Researcher: The binder, an antibody Fv, covers a helix and the neighbouring strands and loops of an endonuclease from Verrucomicrobiales, a surface mixing charged and aromatic side chains.

The target is: MLTPTDIAEYGERHVEKWLIEHGYRCYHHKQLHGSKDLEARSDENNLLIHVSASLEPRHAPDLTQTDHDSVCARAMMLGFDPWMAQVQVDRHGDLFGEIEWKKLK

The starting design is: VH: QVQLVQSGGGVVQPRRSLRLSCAASGFTLSNSVMHWVRQAPGKGLEWVAVIAPDRDYKYYADSVKGRFTVSRDNSKNTLYLQMNSLRAEDTSVYYCARARFSLFENLRPDMYFDTWGQGTLVTVSS VL: QPVLTQPPSASGSPGQRVTISCSGSSSKFGRVYINWYQQLPGTAPKLLIYSNNKRPSGVPDRFSGSKSGTSASLAISGLQSEDEAVYYCAAYVYRPELNYVFGGGTKLTVL

The two are predicted to dock like this:
Amino acid sequence: MLTPTDIAEYGERHVEKWLIEHGYRCYHHKQLHGSKDLEARSDENNLLIHVSASLEPRHAPDLTQTDHDSVCARAMMLGFDPWMAQVQVDRHGDLFGEIEWKKLK
Amino acid sequence: QVQLVQSGGGVVQPRRSLRLSCAASGFTLSNSVMHWVRQAPGKGLEWVAVIAPDRDYKYYADSVKGRFTVSRDNSKNTLYLQMNSLRAEDTSVYYCARARFSLFENLRPDMYFDTWGQGTLVTVSS
Amino acid sequence: QPVLTQPPSASGSPGQRVTISCSGSSSKFGRVYINWYQQLPGTAPKLLIYSNNKRPSGVPDRFSGSKSGTSASLAISGLQSEDEAVYYCAAYVYRPELNYVFGGGTKLTVL
Repeated sequence: MLTPTDIAEYGERHVEKWLIEHGYRCYHHKQLHGSKDLEARSDENNLLIHVSASLEPRHAPDLTQTDHDSVCARAMMLGFDPWMAQVQVDRHGDLFGEIEWKKLK
Repeated sequence: QVQLVQSGGGVVQPRRSLRLSCAASGFTLSNSVMHWVRQAPGKGLEWVAVIAPDRDYKYYADSVKGRFTVSRDNSKNTLYLQMNSLRAEDTSVYYCARARFSLFENLRPDMYFDTWGQGTLVTVSS
Repeated sequence: QPVLTQPPSASGSPGQRVTISCSGSSSKFGRVYINWYQQLPGTAPKLLIYSNNKRPSGVPDRFSGSKSGTSASLAISGLQSEDEAVYYCAAYVYRPELNYVFGGGTKLTVL
């Protein structure tokens, strides 16, 4: 049985794998406000990604307005483009469906 | 200027091996998703393999799995395709290509090959 | 298995407009972008159109792309003899193992 922490970790790993497969180098930085934010860097652009994960069939939650504003402010300070990745996993931690990408701001 | 220059082709007998090279200039190859695409004489394009930056994620077409290996040497900025257990149906021009990606809301990402090597002919014949 | 289907050939006279179609076999193609590559005789493919309708630098605006549902078109206006080539549509159909699908190609003859 997956815990909420397990679900978040699987979701983050799936997003990281997706980013690497799409030409990014990923760094998870502990100084972010404690959410599942990933830094993804490429020769073309840099992204700050908030990862929201859930166990299927539940939809991954949207950001609260407070969390949205916090991620966007951090992205502005870094000069990064802010995004959210919404991820569903199954009971084994495998990706269910596709990652849903939403540009913030 | 971005460029991919290929080498290493030729005529080989079945069940033998061959390694293709693809030297990159004008960009850092290890920061890019790189692909191999082949084209049999008189036929269309067929995707062969990909290597992603970081962590060496690699994927292969079913027709070459277990026989071909993609790799890179970052110190030489060079991509390789090791082709083992070659068969007549592997006869093709082999292209290396650099992938680019575009992200768009609510759609799957686009991937396209913005730079191609000149192609290297591999002929597998008795 | 996802398939992109193109007519095997097309033709036109200099100055005319021609279109080349590309049809997806699956509803999955409704949410993907279509790219187009030009392959002149004896040369490597060259990116002509990406993301359905965008032109890379150096590609003249007489080349245009469009997509509706699972079908896409490449249009070439003001046809020139140097446009005689094979044209491939292609799509990125992401799977856990990454996948890129090419159409069969359309040989364009300029009459």

How should I read the replacements?

Modeller: All structures and outcomes here come from comparing computed predictions, not from measurement. Binder residues carry H: for the heavy chain or L: for the light, and target residues have no prefix. Numbering is sequential along each chain.

Researcher: The first step is H:A52T+H:D54E, in CDR-H2. What happens?

Modeller: Predicted affinity increases greatly, and this becomes the current lead. H:Ala52 rests against Ile20, while the larger threonine also meets Glu21. H:Asp54 only grazes the target, but glutamate, one carbon longer, lies against Ile20 and Arg25 and hydrogen-bonds to the Cys26 backbone. The added reach of the pair probably outweighs a lost bond from H:Tyr59 to Lys17.

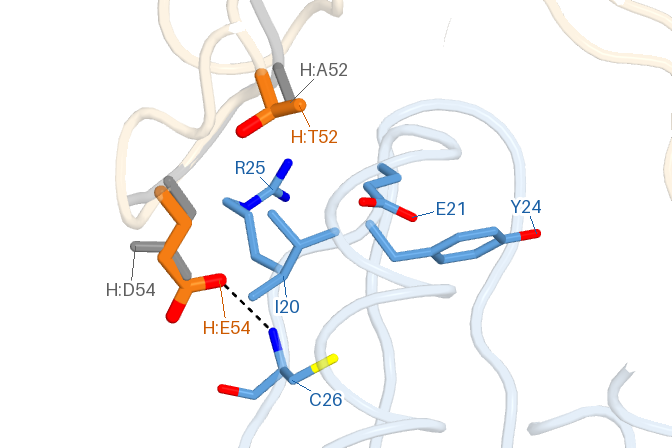
H:A52T+H:D54E near Ile20, Glu21, Arg25 and Cys26, with old side chains gray, new ones orange and target residues blue. These views use one predicted model apiece and draw its polar contacts as dashes; only those that persist from model to model count as bonds in the text.

Researcher: What about H:F101Y+L:Y94F, in CDR-H3 and CDR-L3?

Modeller: That is expected to hurt. H:Tyr101 keeps the ring contact with His22 and adds a hydrogen bond to the Glu21 backbone. However, L:Phe94 loses the tyrosine's bond to Glu21 and its contacts with Trp18 and His22. The light-chain hydroxyl may be what holds that ring in place.

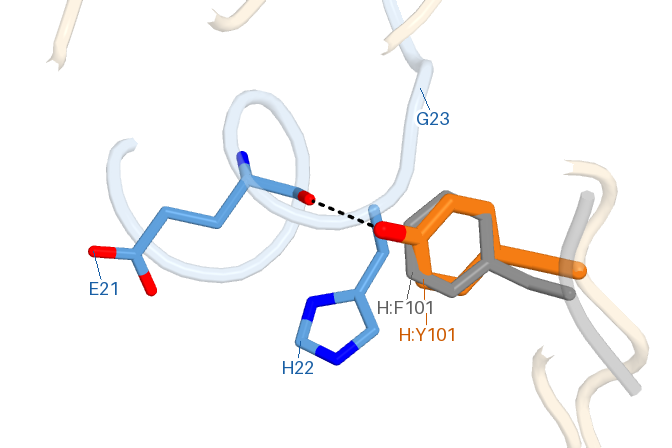
H:F101Y beside Glu21, His22 and Gly23.

Researcher: And H:Y57W+H:L103K?

Modeller: This pair is expected to enhance affinity and is carried forward. H:Trp57 keeps the contact with Lys17 but gives up Ile20. H:Leu103 lies against Trp18 and Tyr24, whereas lysine moves to Glu44 and Asn45, a polar, acidic loop that plausibly suits its positive charge. H:Phe101 also gains Glu21 and Gly23, while some CDR-H2 contacts slip.

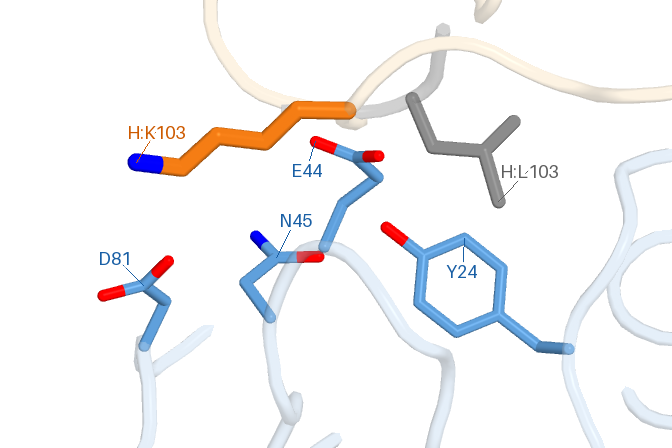
H:L103K near Tyr24, Glu44, Asn45 and Asp81, with the old binder laid onto the new pose.

Researcher: How does H:N31S+H:S32Y+H:W57Y+L:L98I fare?

Modeller: It is expected to help, and becomes the current lead. In CDR-H1, H:Ser31 drops the asparagine's hydrogen bond to Arg25, and H:Tyr32 just brushes Asp43. Restoring H:Tyr57 recovers Ile20, while L:Ile98 meets Glu21 as leucine does. No single replacement can take the credit, though the tryptophan appears dispensable.

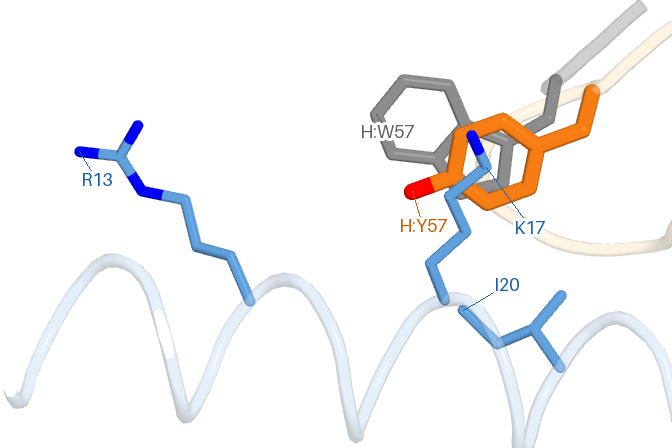
H:W57Y near Arg13, Lys17 and Ile20.

Researcher: What comes of H:Y57R+H:F101N+H:F104Y+L:Y92S?

Modeller: Predicted affinity decreases sharply. The variant has no reliable placement, so only the old contacts offer clues. H:Tyr57, H:Phe101 and L:Tyr92 line the helix, and H:Phe104 nestles among Trp18, Tyr24, Trp83 and Trp101, its backbone bonding to Tyr24 and Asn45. Changing all these rings probably disrupts too much packing.

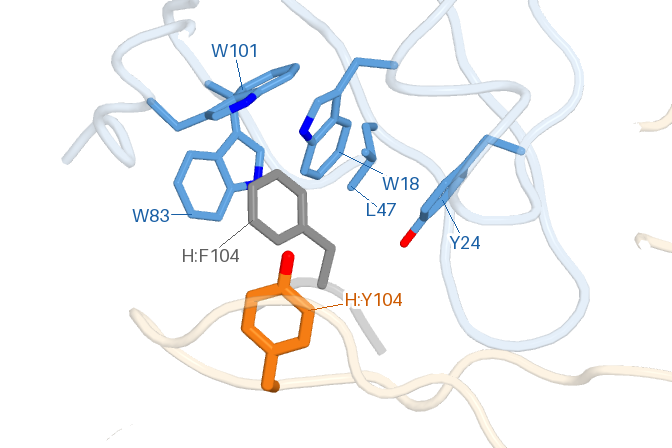
H:F104Y among Trp18, Tyr24, Leu47, Trp83 and Trp101, with the variant laid onto the earlier pose.

Researcher: What does H:P53L+H:K103L do?

Modeller: It is expected to reduce affinity. H:Leu53 reaches Ile20, Gly23, Tyr24 and Arg25, much more than proline does. But H:Leu103 leaves Glu44 and Asn45 for Tyr24, and H:Phe104 loses Trp18 and its backbone bond to Tyr24. Extra contact in CDR-H2 apparently cannot offset a disturbed CDR-H3.

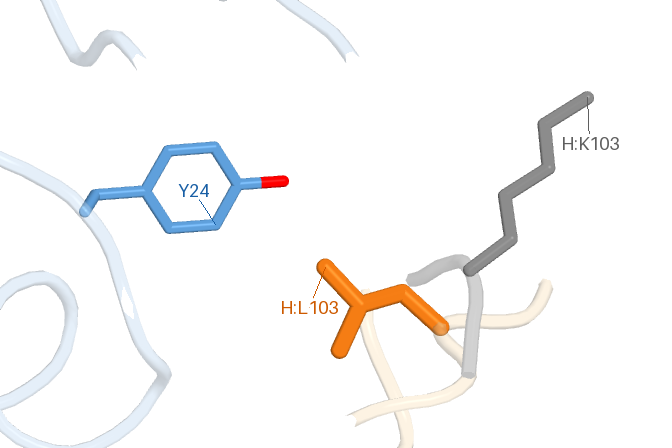
H:K103L beside Tyr24, with the old binder laid onto the new pose.

Researcher: And H:V33I+H:F104S?

Modeller: Predicted affinity decreases greatly. H:Ile33 reaches Glu21, where valine only skims Ile20. H:Ser104 loses the whole aromatic cluster and merely grazes Asn45. H:Leu107 moves against Leu47, Trp83 and Trp101, but seems a poor substitute for a ring in this hydrophobic pocket.

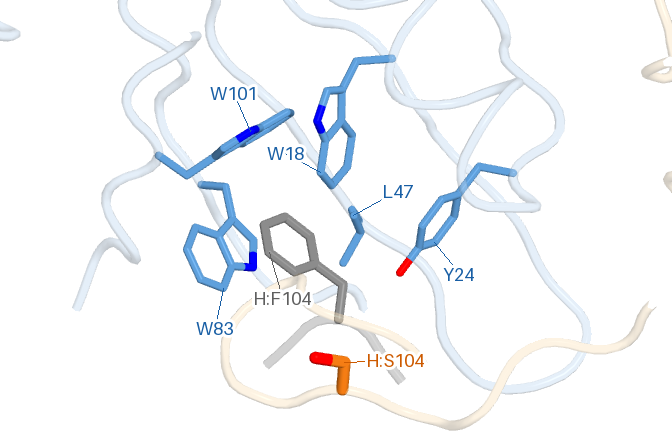
H:F104S among Trp18, Tyr24, Leu47, Trp83 and Trp101.

Researcher: How about H:S102L+H:E105D, both in CDR-H3?

Modeller: This step is expected to hurt badly. The direct contacts explain little: H:Leu102 loses a faint touch on Glu44, and H:Asp105 still brushes Trp83 but no longer the target's Lys103. The loop may shift, since H:Lys103 loses Glu44 and H:Phe104 its backbone bond to Tyr24.

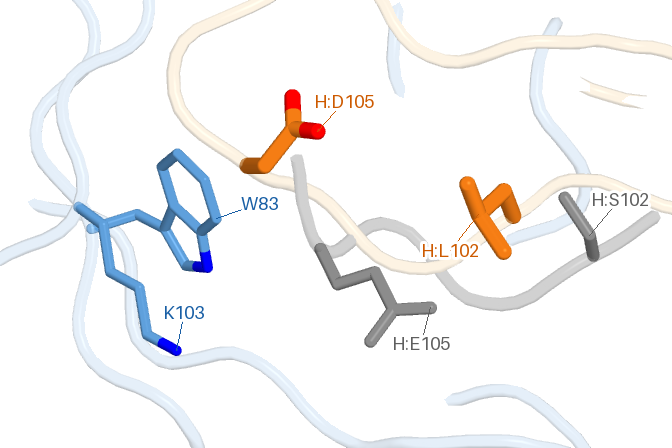
H:S102L+H:E105D with the target's Trp83 and Lys103.

Researcher: What follows from H:T52N+H:Y57N+H:F104Y+L:Y94N?

Modeller: A large decrease in predicted affinity. No dependable pose emerges. Small, polar asparagines replace residues that cover Lys17, Trp18, Ile20, Glu21 and His22, and H:Tyr104 would bring a hydroxyl to the hydrophobic pocket. Either could be costly, and their shares cannot be separated.

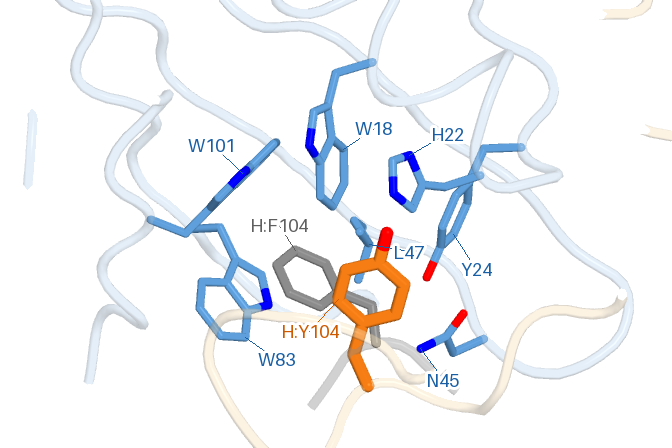
H:F104Y with Trp18, Tyr24, Asn45, Trp83 and Trp101.

Researcher: And H:V33I+H:E105D together?

Modeller: They are expected to reduce affinity. H:Ile33 again meets Glu21, and H:Asp105 forms a salt bridge with the target's Lys103, which glutamate hardly touches. Both look like gains, so the contacts do not explain this outcome.

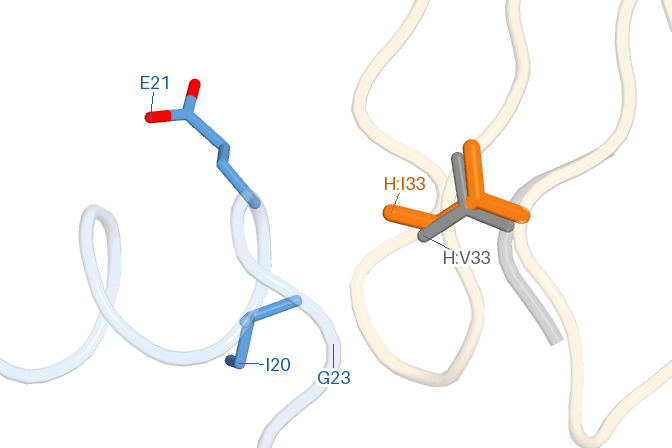
H:V33I near Ile20, Glu21 and Gly23.

Researcher: What of H:F101M+H:S102D+L:Y92L+L:Y94W?

Modeller: Predicted affinity decreases steeply. The variant cannot be placed with confidence. In the current lead, H:Phe101, L:Tyr92 and L:Tyr94 surround His22, with the tyrosines hydrogen-bonding to His22 and Glu21 respectively. Losing both hydroxyls may undo this arrangement, and H:Asp102 could be repelled by Glu44.

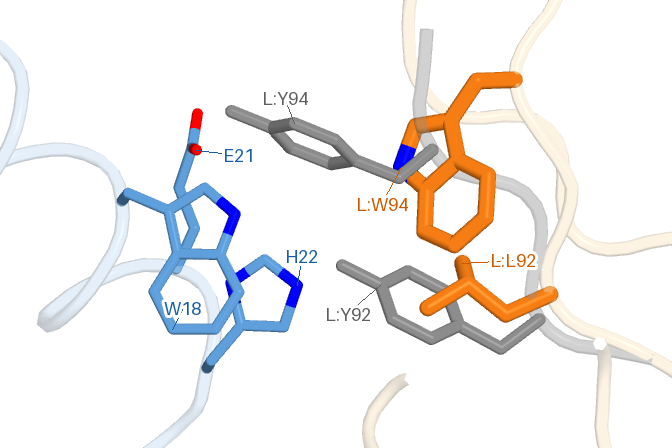
L:Y92L+L:Y94W near Trp18, Glu21 and His22, with the variant laid onto the earlier pose.

Researcher: How does H:Y59D+H:R100Q+H:S102G+L:Y92I compare?

Modeller: It is expected to reduce affinity greatly. H:Tyr59 hydrogen-bonds to Glu21, whereas aspartate gains a salt bridge to Lys17 but puts a negative charge beside that glutamate. L:Ile92 loses the bond to His22, and L:Tyr94 lets go of Glu21. H:Arg100 and H:Ser102 have little contact to lose, so the damage probably centres on the helix.

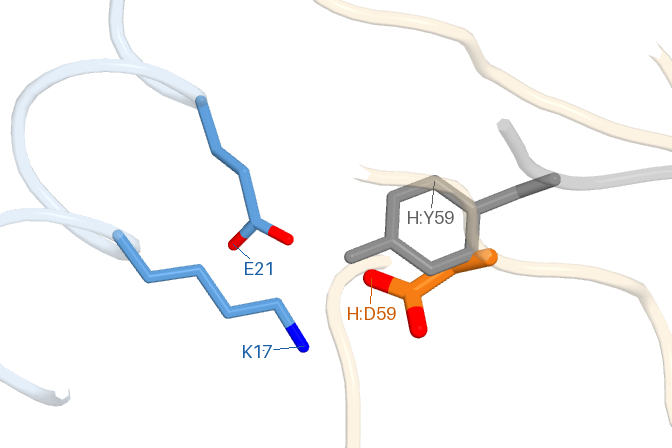
H:Y59D beside Lys17 and Glu21.

Researcher: What happens with H:K103L+H:E105D?

Modeller: The pair is expected to hurt considerably. H:Leu103 trades Glu44 and Asn45 for Trp18, His22 and Tyr24, and H:Asp105 makes no lasting contact. H:Phe101 loses Glu21 and Gly23, and H:Phe104 its bond to Tyr24. Leucine may be drawn toward the aromatic residues at its neighbours' expense.

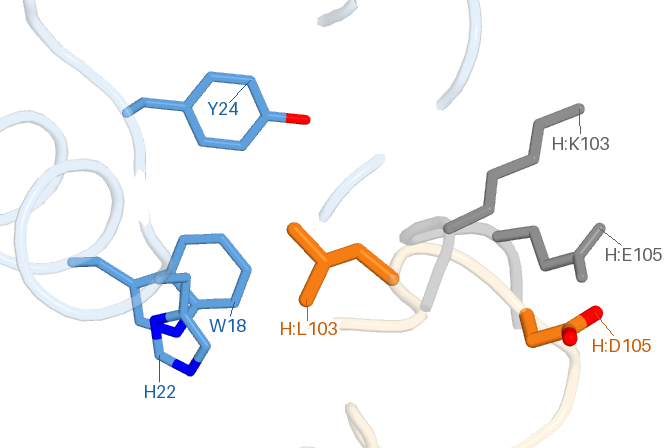
H:K103L+H:E105D with Trp18, His22 and Tyr24, the old binder laid onto the new pose.

Researcher: And H:K103L+H:D110N?

Modeller: Predicted affinity decreases. Neither H:Asp110 nor its replacement engages the target steadily. Leucine makes the same trade, and H:Phe104 loses both its packing and its bond with Tyr24. That points toward the leucine, although an indirect effect of H:Asn110 remains possible.

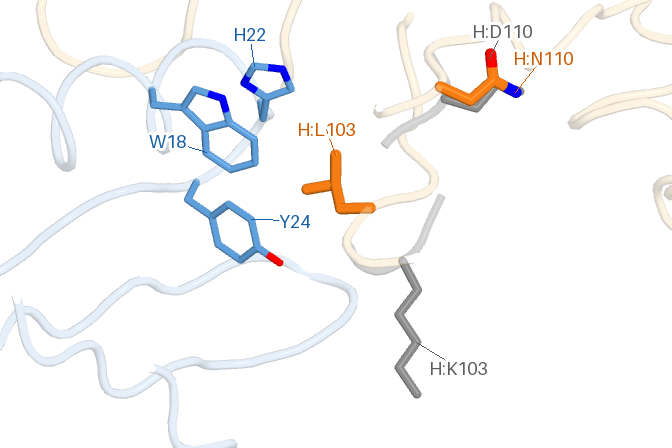
H:K103L+H:D110N with Trp18, His22 and Tyr24, the old binder laid onto the new pose.

Researcher: What does H:R55G+H:P109G give?

Modeller: It is expected to reduce affinity by a wide margin. The glycines remove H:Arg55's salt bridge to Glu16 and contact with Ile20, along with H:Pro109's contact with His22. They may also loosen both loops, which would fit the contacts lost at H:Phe101, H:Lys103 and H:Phe104.

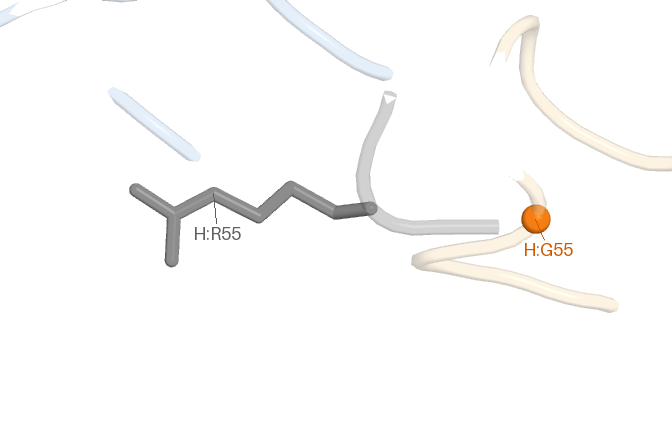
H:R55G, with no target residue close enough to be drawn.

Researcher: Which design is best overall?

Modeller: The lead from the fourth step, with predicted affinity far above the start and a confidently modelled interface. It carries H:N31S+H:S32Y+H:A52T+H:D54E+H:L103K+L:L98I.

Its sequence is: VH: QVQLVQSGGGVVQPRRSLRLSCAASGFTLSSYVMHWVRQAPGKGLEWVAVITPERDYKYYADSVKGRFTVSRDNSKNTLYLQMNSLRAEDTSVYYCARARFSKFENLRPDMYFDTWGQGTLVTVSS VL: QPVLTQPPSASGSPGQRVTISCSGSSSKFGRVYINWYQQLPGTAPKLLIYSNNKRPSGVPDRFSGSKSGTSASLAISGLQSEDEAVYYCAAYVYRPEINYVFGGGTKLTVL

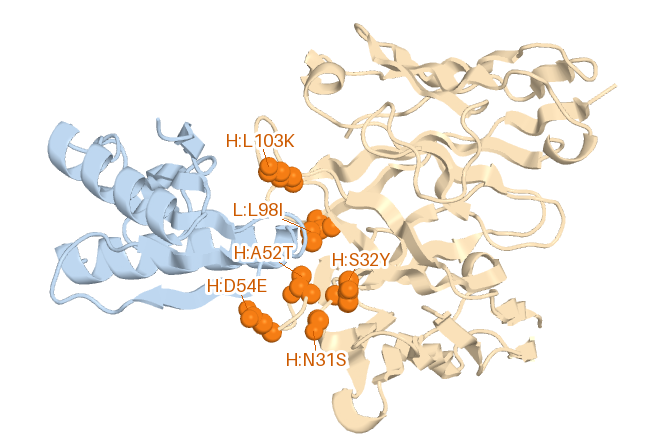
The whole final complex, with the target pale blue, the binder pale orange and side chains that differ from the start as orange spheres.

Researcher: So what does this target want from a binder?

Modeller: Every step combines replacements, so preferences at single positions are inferences. The predictions favor phenylalanine at H:104, in the pocket of Trp18, Tyr24, Trp83 and Trp101, with lysine at H:103 facing Glu44 and Asn45. Around Glu21 and His22, they favor packing from H:Phe101 and H:Pro109, and hydrogen-bonding tyrosines at H:59, L:92 and L:94. Ile20 suits cover from H:Thr52, H:Glu54 and H:Tyr57, while H:Arg55 supplies a positive partner for Glu16.

They disfavor designs that strip out those rings or hydroxyls, place an acid beside Glu21, or put glycines at H:55 and H:109. Variants introducing H:Leu103, H:Asp105 or H:Ile33 also consistently fare worse. New contacts elsewhere do not appear to repay loosening the hold on the helix and the aromatic pocket.